# Nanobody mutations against a TetR family C-terminal domain

The nanobody covers a largely helical surface of the TetR family transcriptional regulator C-terminal domain-containing protein from Mycetocola saprophilus. Nonpolar side chains make up much of this surface, with acidic residues and the N-terminal loop alongside. All structures and binding changes here come from computer prediction, not laboratory measurement.

Target sequence: MQRCPLPHCLQNLFTLTAEVQTDSLRDTGAITGCLFGNLALEMRGQDEVIRDRLQVIFEEQLDLIEAALTQAVQTGDLAPSLVPARDTARALVAQLEGLVLFAKVFNDPAQLDRLWITSLNILGTTGAAPVTPATPEVGTPAS

Starting nanobody: DVQLQASGGGSVQAGGSLRLSCVASQNVYSFDFMGWYRQVPGSQRERVALINSFLIVYAGSVEGRFTISRDNAKNSIYLQMNNLKPEDSAVYYCRARLGGDYWGQGTQVTVSS

In silico complex, binder last:
């Protein structure tokens, strides 16, 4: 995987995804989305060949994210979670595809602006400084 | 410093096929992006296709005719270009986001009618 700790690599993935869709809007007037998400949404009826291929692709993506999450906990880059790592991976991939879908449907890359922030929620981090476990954390101050 | 070596350009008649290859001098990991861009003289460079382990995106003008693929073990991407048209004629550049942002030298594709 990994040139960087997982939070940074995920941030880069989401940032580059937003850049790609913004470039598509600028260059062609339309957001084109992601091939895998587009195929999944366009799939109809009994197309087992496309379904089987998409299952393999998404299972491989989930394997990659799950392994990266497990490693990040081992290295101290992420705190341990009660949620199994594969469920976290599923949520992250689903959010990425869903926000790309919304960017495409609304033809608006601003739908992707929150990808990194909402990924922090899925990872169980807020971008706030670490807190002592003995007291409730005060998150990002509401000012 | 990352070197990107692109190859496979050339001349072909309309309706023909070409396959481009690009090899990176560093490891390409699952989250890294690589892709193909093209430029006609006097125009801005445009994205043709982009790939990592999670995302494939095509320009609308090539969707269905071009296929990008990646072999991480060889640090390489490929662009299979089928049903080529004269408007596909351009210099094709490989790009890689491998921690930094890197560009190859380009390879000429010429499609004659």
């Amino acid at each position: 995987m990994q040139r960087c700790p997982l939070p940074h690599c995920l941030q880069n993935l989401f940032t580059l995804t937003a850049e790609v869709q913004t470039d598509s809007l600028r260059d062609t007037g339309a957001i084109t989305g992601c091939l895998f998400g587009n195929l999944a949404l366009e799939m109809r009826g009994q197309d087992e060949v496309i379904r089987d291929r998409l299952q393999v692709i998404f299972e491989e993506q989930l394997d990659l994210i799950e392994a990266a999450l497990t490693q990040a906990v081992q290295t101290g880059d992420l705190a341990p979670s009660l949620v199994p790592a594969r469920d976290t991976a599923r949520a992250l991939v689903a959010q990425l595809e869903g926000l790309v879908l919304f960017a495409k449907v609304f033809n608006d890359p601003a739908q992707l602006d929150r990808l990194w922030i909402t990924s922090l929620n899925i990872l169980g981090t807020t971008g706030a400084a670490p807190v002592t476990p003995a007291t409730p954390e005060v998150g990002t101050p509401a000012s | 410093d990352v070197q990107l070596q692109a190859s496979g350009g050339g001349s072909v008649q309309a309706g023909g096929s070409l396959r481009l290859s690009c090899v990176a001098s560093q490891n390409v990991y699952s989250f890294d992006f690589m892709g193909w861009y093209r430029q006609v003289p006097g125009s801005q460079r445009e994205r043709v296709a982009l790939i990592n382990s999670f995302l494939i995106v095509y320009a609308g003008s090539v969707e269905g005719r071009f296929t990008i693929s990646r072999d991480n073990a060889k640090n390489s991407i490929y662009l299979q270009m089928n049903n080529l048209k004269p408007e596909d004629s351009a210099v094709y550049y490989c790009r890689a986001r491998l921690g930094g942002d890197y560009w190859g030298q380009g390879t000429q594709v010429t499609v004659s009618s």

Numbering is sequential along each chain, with no antibody scheme applied. Mutations are always in the binder, and each variant is built on and compared with the running best, initially the starting nanobody.

## F33V and F54W

In CDR1, F33 rests against target L13 and L16. In CDR2, F54 contacts target L13, Q61, L64 and I65, and its backbone hydrogen-bonds to Q61. For this binder, the pair is predicted to hinder binding severely, and no reliable complex emerges. Valine may be too short or tryptophan too bulky, but the effects cannot be separated.

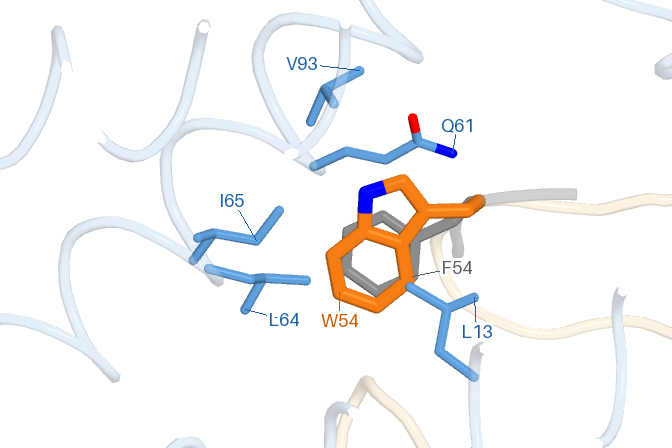
F54W near target L13, Q61, L64 and I65, with the old side chain gray, the new one orange and target residues blue. Dashes in these pictures mark polar contacts in a single prediction; only those that persist from model to model count as bonds in the text.

## F31W, L50G, L55F and L98S

F31 lies against target L6, C9, L10 and L13. In CDR2, L50 grazes target V20, and L55 grazes T17 and C34. The backbone of L98, in CDR3, hydrogen-bonds to target R3. The set is a predicted upgrade to binding and becomes the running best.

W31 keeps the old contacts and also reaches target L64, I65 and A68, while F55 settles against target L16, T17, V20 and C34. G50 and S98 make no lasting contact. The larger rings plausibly bury more nonpolar surface, although no single mutation can be credited.

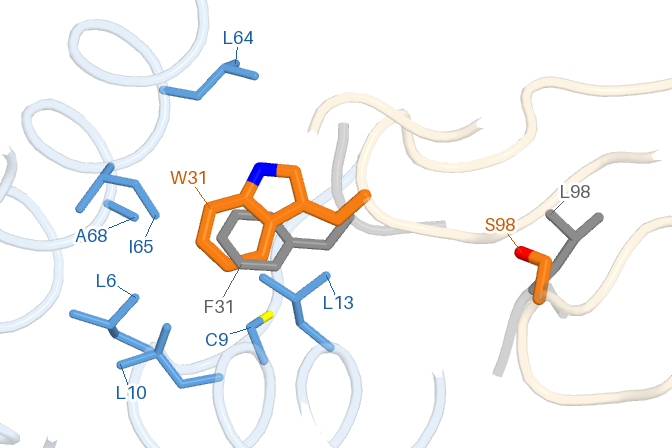
F31W and L98S, shown with target L6, C9, L10, L13, L64, I65 and A68.

## W31F and V57L

W31 spans the target helices carrying C9 and L64, and V57 in CDR2 sits on target V20. With these mutations, predicted binding gets much worse. L57 still meets V20, but F31 retains only target C9, L64 and I65, and the binder's backbone hydrogen bonds to target Q61 and L35 disappear. The smaller ring probably fills the site less well, though leucine may also displace CDR2.

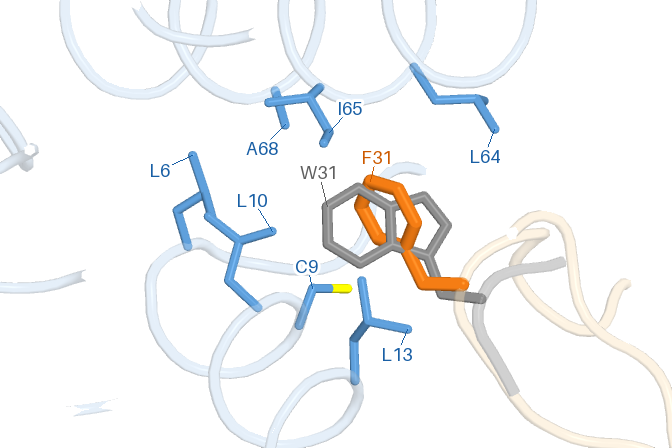
W31F among target L6, C9, L10, L13, L64, I65 and A68.

## Y29A, N52L, F55A and V57Y

Y29 in CDR1 contacts target Q2, and N52 in CDR2 brushes L13 and L16. F55 and V57 both meet target V20, with F55 also covering L16, T17 and C34. The predicted result is a major setback, with no dependable binding mode. Alanine removes nonpolar bulk at two positions, while leucine and tyrosine may crowd CDR2.

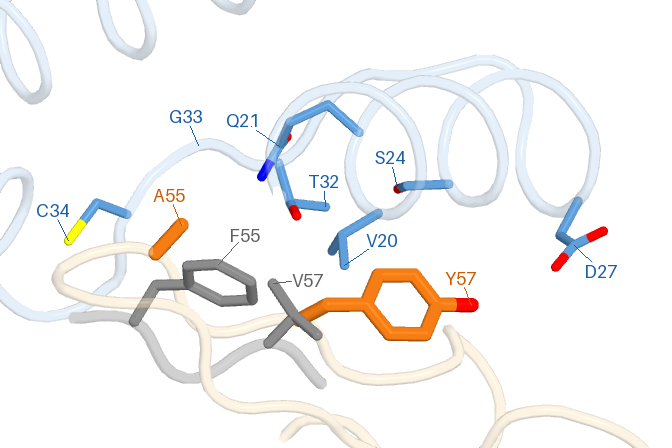
F55A and V57Y near target V20, Q21, S24 and C34.

## S53N and Y58E

The backbone of S53, in CDR2, hydrogen-bonds to target Q61, and Y58 lightly touches target L35. Together these mutations are expected to hinder binding. N53 keeps the bond and adds contact with target L64, while E58 has no steady partner. The contacts do not clearly explain the decline.

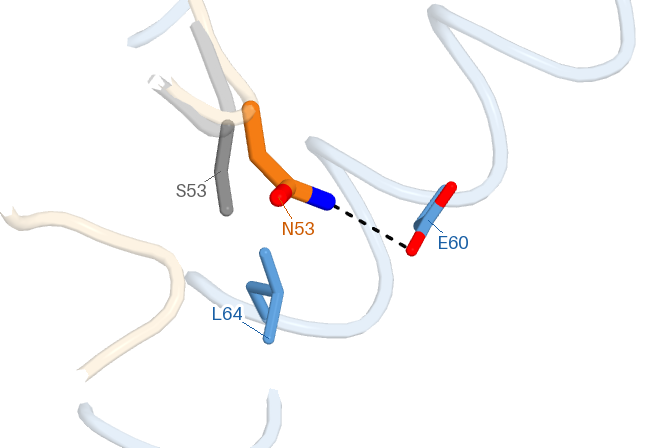
S53N beside target E60 and L64.

## F55G and Y58F

F55 covers the target patch around L16 and V20, while Y58 only skims L35. The pair amounts to a large downgrade in modelled binding, leaving the nanobody without a credible placement. Glycine is the likelier cause, since it removes a well-packed side chain and loosens the loop, whereas Y58F removes only a hydroxyl.

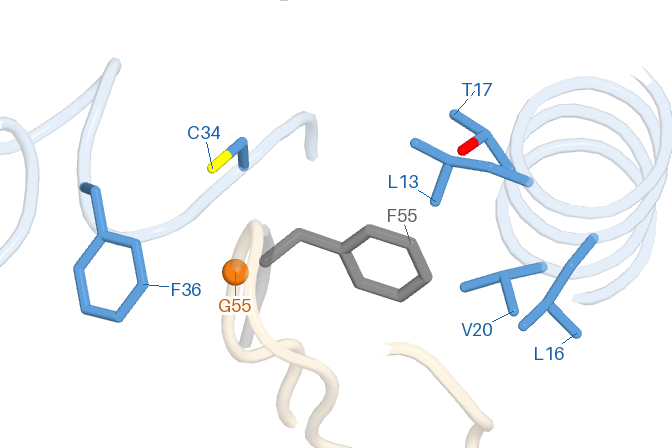
F55G overlaid on the running best's pose, with target L13, L16, T17, V20, C34 and F36.

## S30T and R97T

S30 in CDR1 has no stable target contact, and R97 in CDR3 forms a salt bridge with target E19. Here, predicted binding gets worse. T30 gains hydrogen bonds to target Q2, and framework R47 pairs with target D23, but the E19 bridge and the F54 backbone bond to target Q61 are lost. The new polar contacts apparently do not compensate.

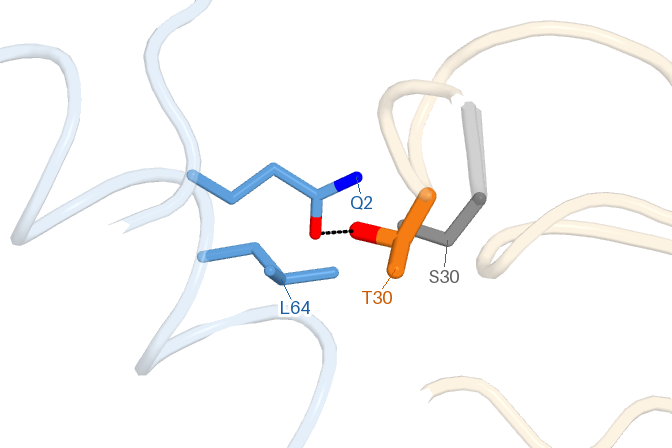
S30T with target Q2 and L64.

## I56G and V57P

I56 in CDR2 leans on target L35 and F36 and shares a backbone-to-backbone hydrogen bond with L35. V57 contacts target V20. The computed outcome is a severe setback, and the complex cannot be modelled with confidence. Glycine removes the packing side chain, while proline restricts the backbone and lacks an amide hydrogen, so either could unseat this segment.

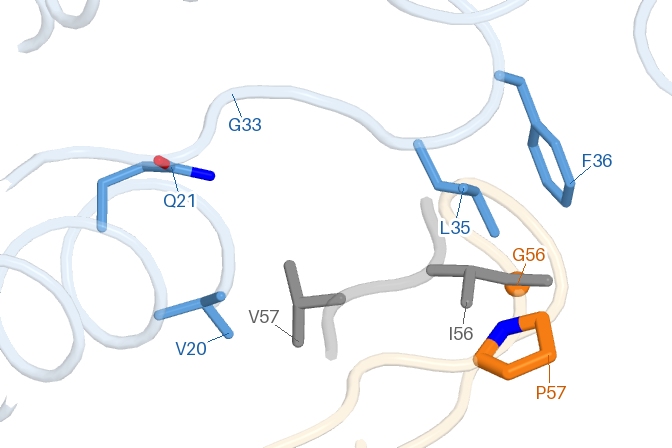
I56G and V57P near target V20, L35 and F36.

## I56D and R97K

I56 lies on target L35 and F36, and R97 pairs with target E19. For this binder, the combination is predicted to hinder binding. K97 preserves the salt bridge, but D56 makes only glancing contact with L35 and F36, and W31 loses target L13. A carboxylate facing nonpolar side chains is the likelier problem.

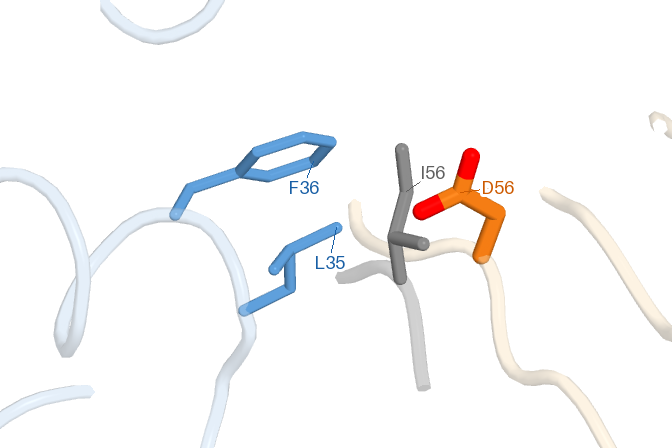
I56D next to target L35 and F36.

## Y29D and W31F

Y29 touches target Q2, and W31 occupies the nonpolar site around target C9, L13, L64 and I65. This variant is a steep downgrade in predicted binding and yields no trustworthy complex. A second decline involving W31F suggests that the larger ring matters in this background, although the new charge at 29 may contribute.

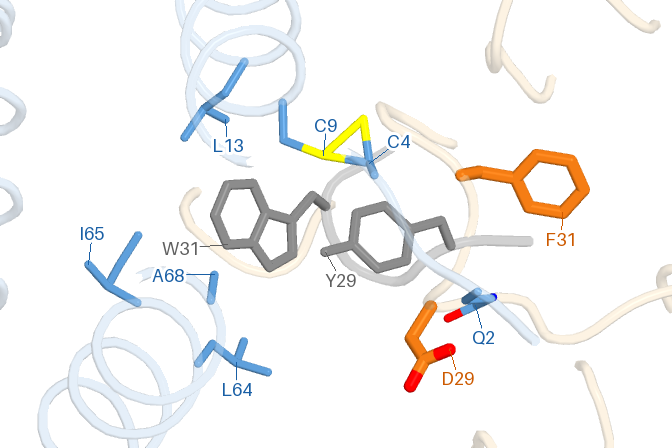
W31F and Y29D overlaid on the running best's pose, with target Q2, C9, L13, L64 and I65.

## V28H, Y29F, F54H and I56T

V28 in CDR1 has no persistent contact, and Y29 meets target Q2. F54 sits among target L13, Q61, L64 and I65, and I56 against L35 and F36. With this set, modelled binding gets far worse, and the nanobody's position becomes uncertain. Histidine at 54 and threonine at 56 bring polar groups to largely nonpolar sites, which may account for the loss.

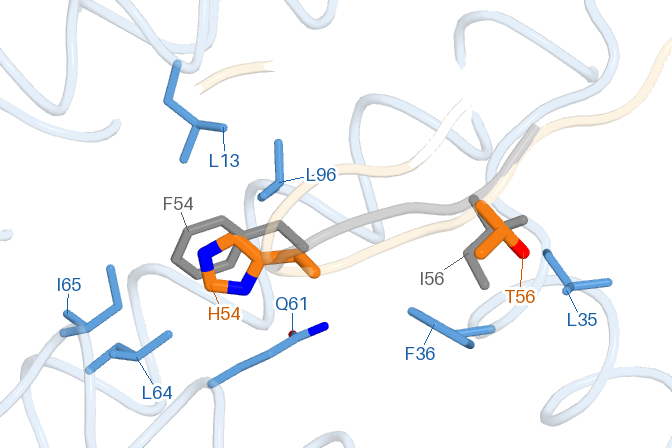
F54H and I56T overlaid on the running best's pose, with target L13, L35, F36, Q61, L64 and I65.

## Y29D, W31F, F54V and I56T

Y29 contacts target Q2, W31 and F54 share target L13, L64 and I65, and I56 covers target L35 and F36. The prediction is a major setback, without a well-defined complex. Every side chain shrinks, probably leaving the surface underfilled. However, Y29D with W31F already gives a large decline, so little is learned about the other mutations.

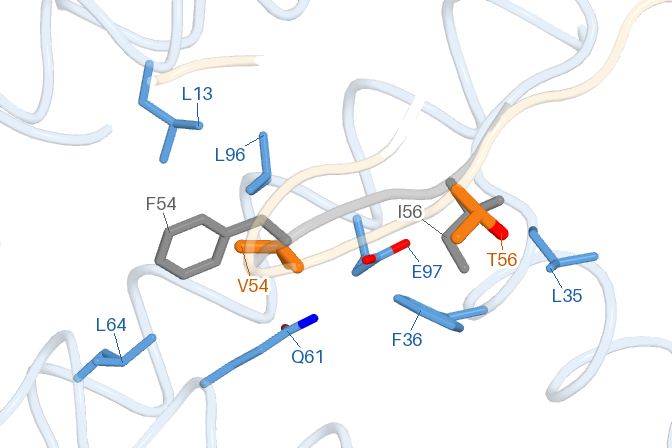
F54V and I56T overlaid on the running best's pose, with target L13, L35, F36, Q61 and L64.

## V28K, F33R, F55Q and Y58L

F33 and F55 both contact target L16 and V20. V28 has no regular partner, and Y58 grazes target L35. These mutations are expected to hinder binding greatly, and no convincing pose results. Arginine and glutamine are probably poor replacements for rings on a nonpolar patch, because burying them costs their hydration.

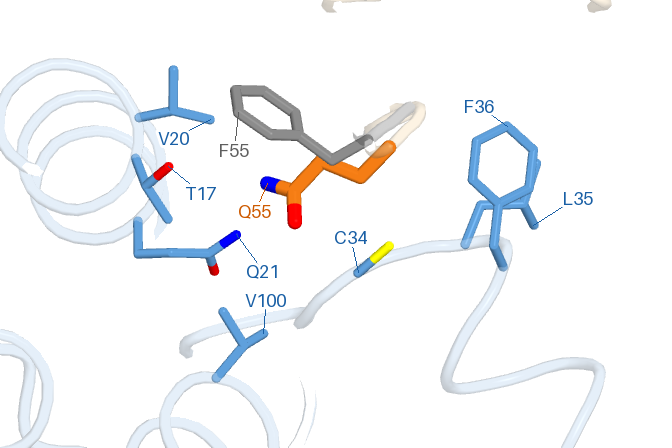
F55Q overlaid on the running best's pose, with target T17, V20, C34, L35 and F36.

## N27T and S30G

N27 in CDR1 hydrogen-bonds to target Q2, while S30 makes no steady contact. The pair is a computed upgrade to binding and is carried forward as the running best.

T27 gives up the bond, and G30 just reaches target L64. Elsewhere, S53 gains packing and a hydrogen bond with target E60, and R47 bridges to target D23, while W31 loses target A68 and F33 loses V20. Glycine may let CDR1 settle differently, but the local contacts do not explain the gain.

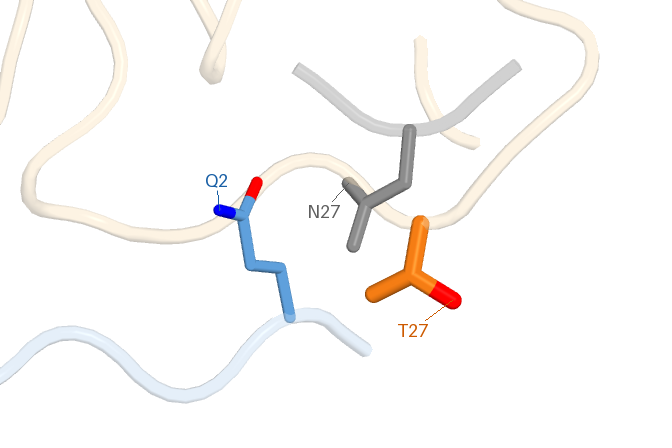
N27T beside target Q2.

## Y29F and F55I

Y29 now only brushes target M1, and F55 contacts target L16, T17 and V20. With these mutations, predicted binding gets better, and the variant becomes the running best.

F29 lies against target Q2 and R3, while I55 retains only L16. Removing the hydroxyl may let the ring at 29 sit closer, and a branched nonpolar side chain appears sufficient at 55. Y29F also appears in an earlier variant that fared badly, where its companion mutations may have masked any benefit.

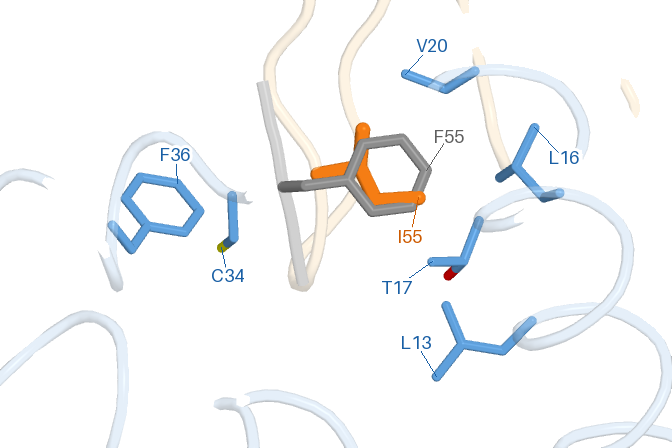
F55I with target L13, L16, T17, V20, C34 and F36.

## F29Y and F33W

F29 contacts target Q2 and R3, and F33 rests on target L16. The predicted result is a setback, so the running best stands. Y29 has no consistent contact, and W33 still meets only L16. This fits a preference for phenylalanine at 29, though the extra bulk at 33 may also be unfavorable.

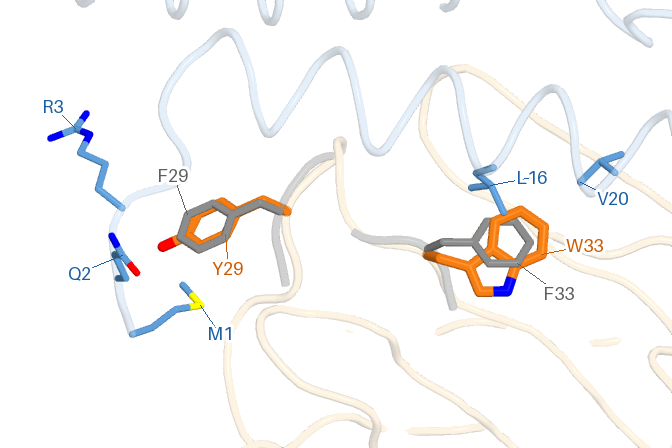
F29Y and F33W with target M1, Q2, R3, L16 and V20.

## The final design and the target's preferences

The best design overall carries N27T, Y29F, S30G, F31W, L50G, L55I and L98S. It is predicted to bind far better than the starting nanobody, with a confidently modelled interface.

Final nanobody: DVQLQASGGGSVQAGGSLRLSCVASQTVFGWDFMGWYRQVPGSQRERVAGINSFIIVYAGSVEGRFTISRDNAKNSIYLQMNNLKPEDSAVYYCRARSGGDYWGQGTQVTVSS

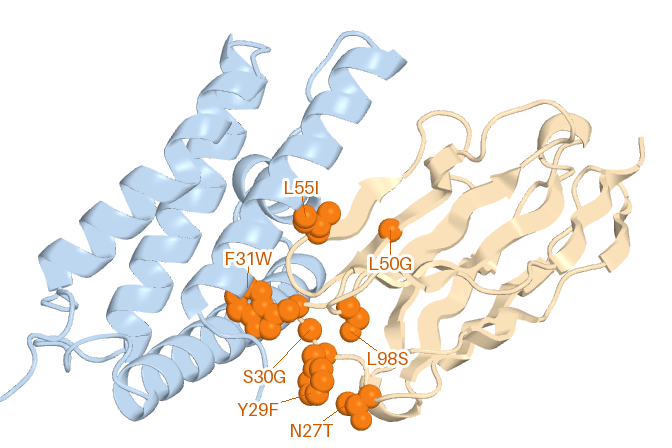
The whole final complex, with the target pale blue, the binder pale orange and side chains that differ from the start as orange spheres.

The predictions favor a nonpolar core built from CDR1 and CDR2, although no mutation was tested alone. Tryptophan at binder position 31 and phenylalanine at 54 cover target L13, L64 and I65. Phenylalanine at 33 and a sizable nonpolar residue at 55, such as isoleucine, meet target L16. Isoleucine at 56 suits target L35 and F36, valine at 57 suits V20, and phenylalanine at 29 suits Q2 and R3.

Around this core, the predictions favor binder R47 and R97 opposite target D23 and E19, and binder S53 beside target E60 and Q61. They argue against charged, polar or very small side chains at 33 and 54 through 57, and against shrinking W31. Extra bulk is no general remedy, since every variant that enlarges 33, 54 or 57 is also predicted to bind less well.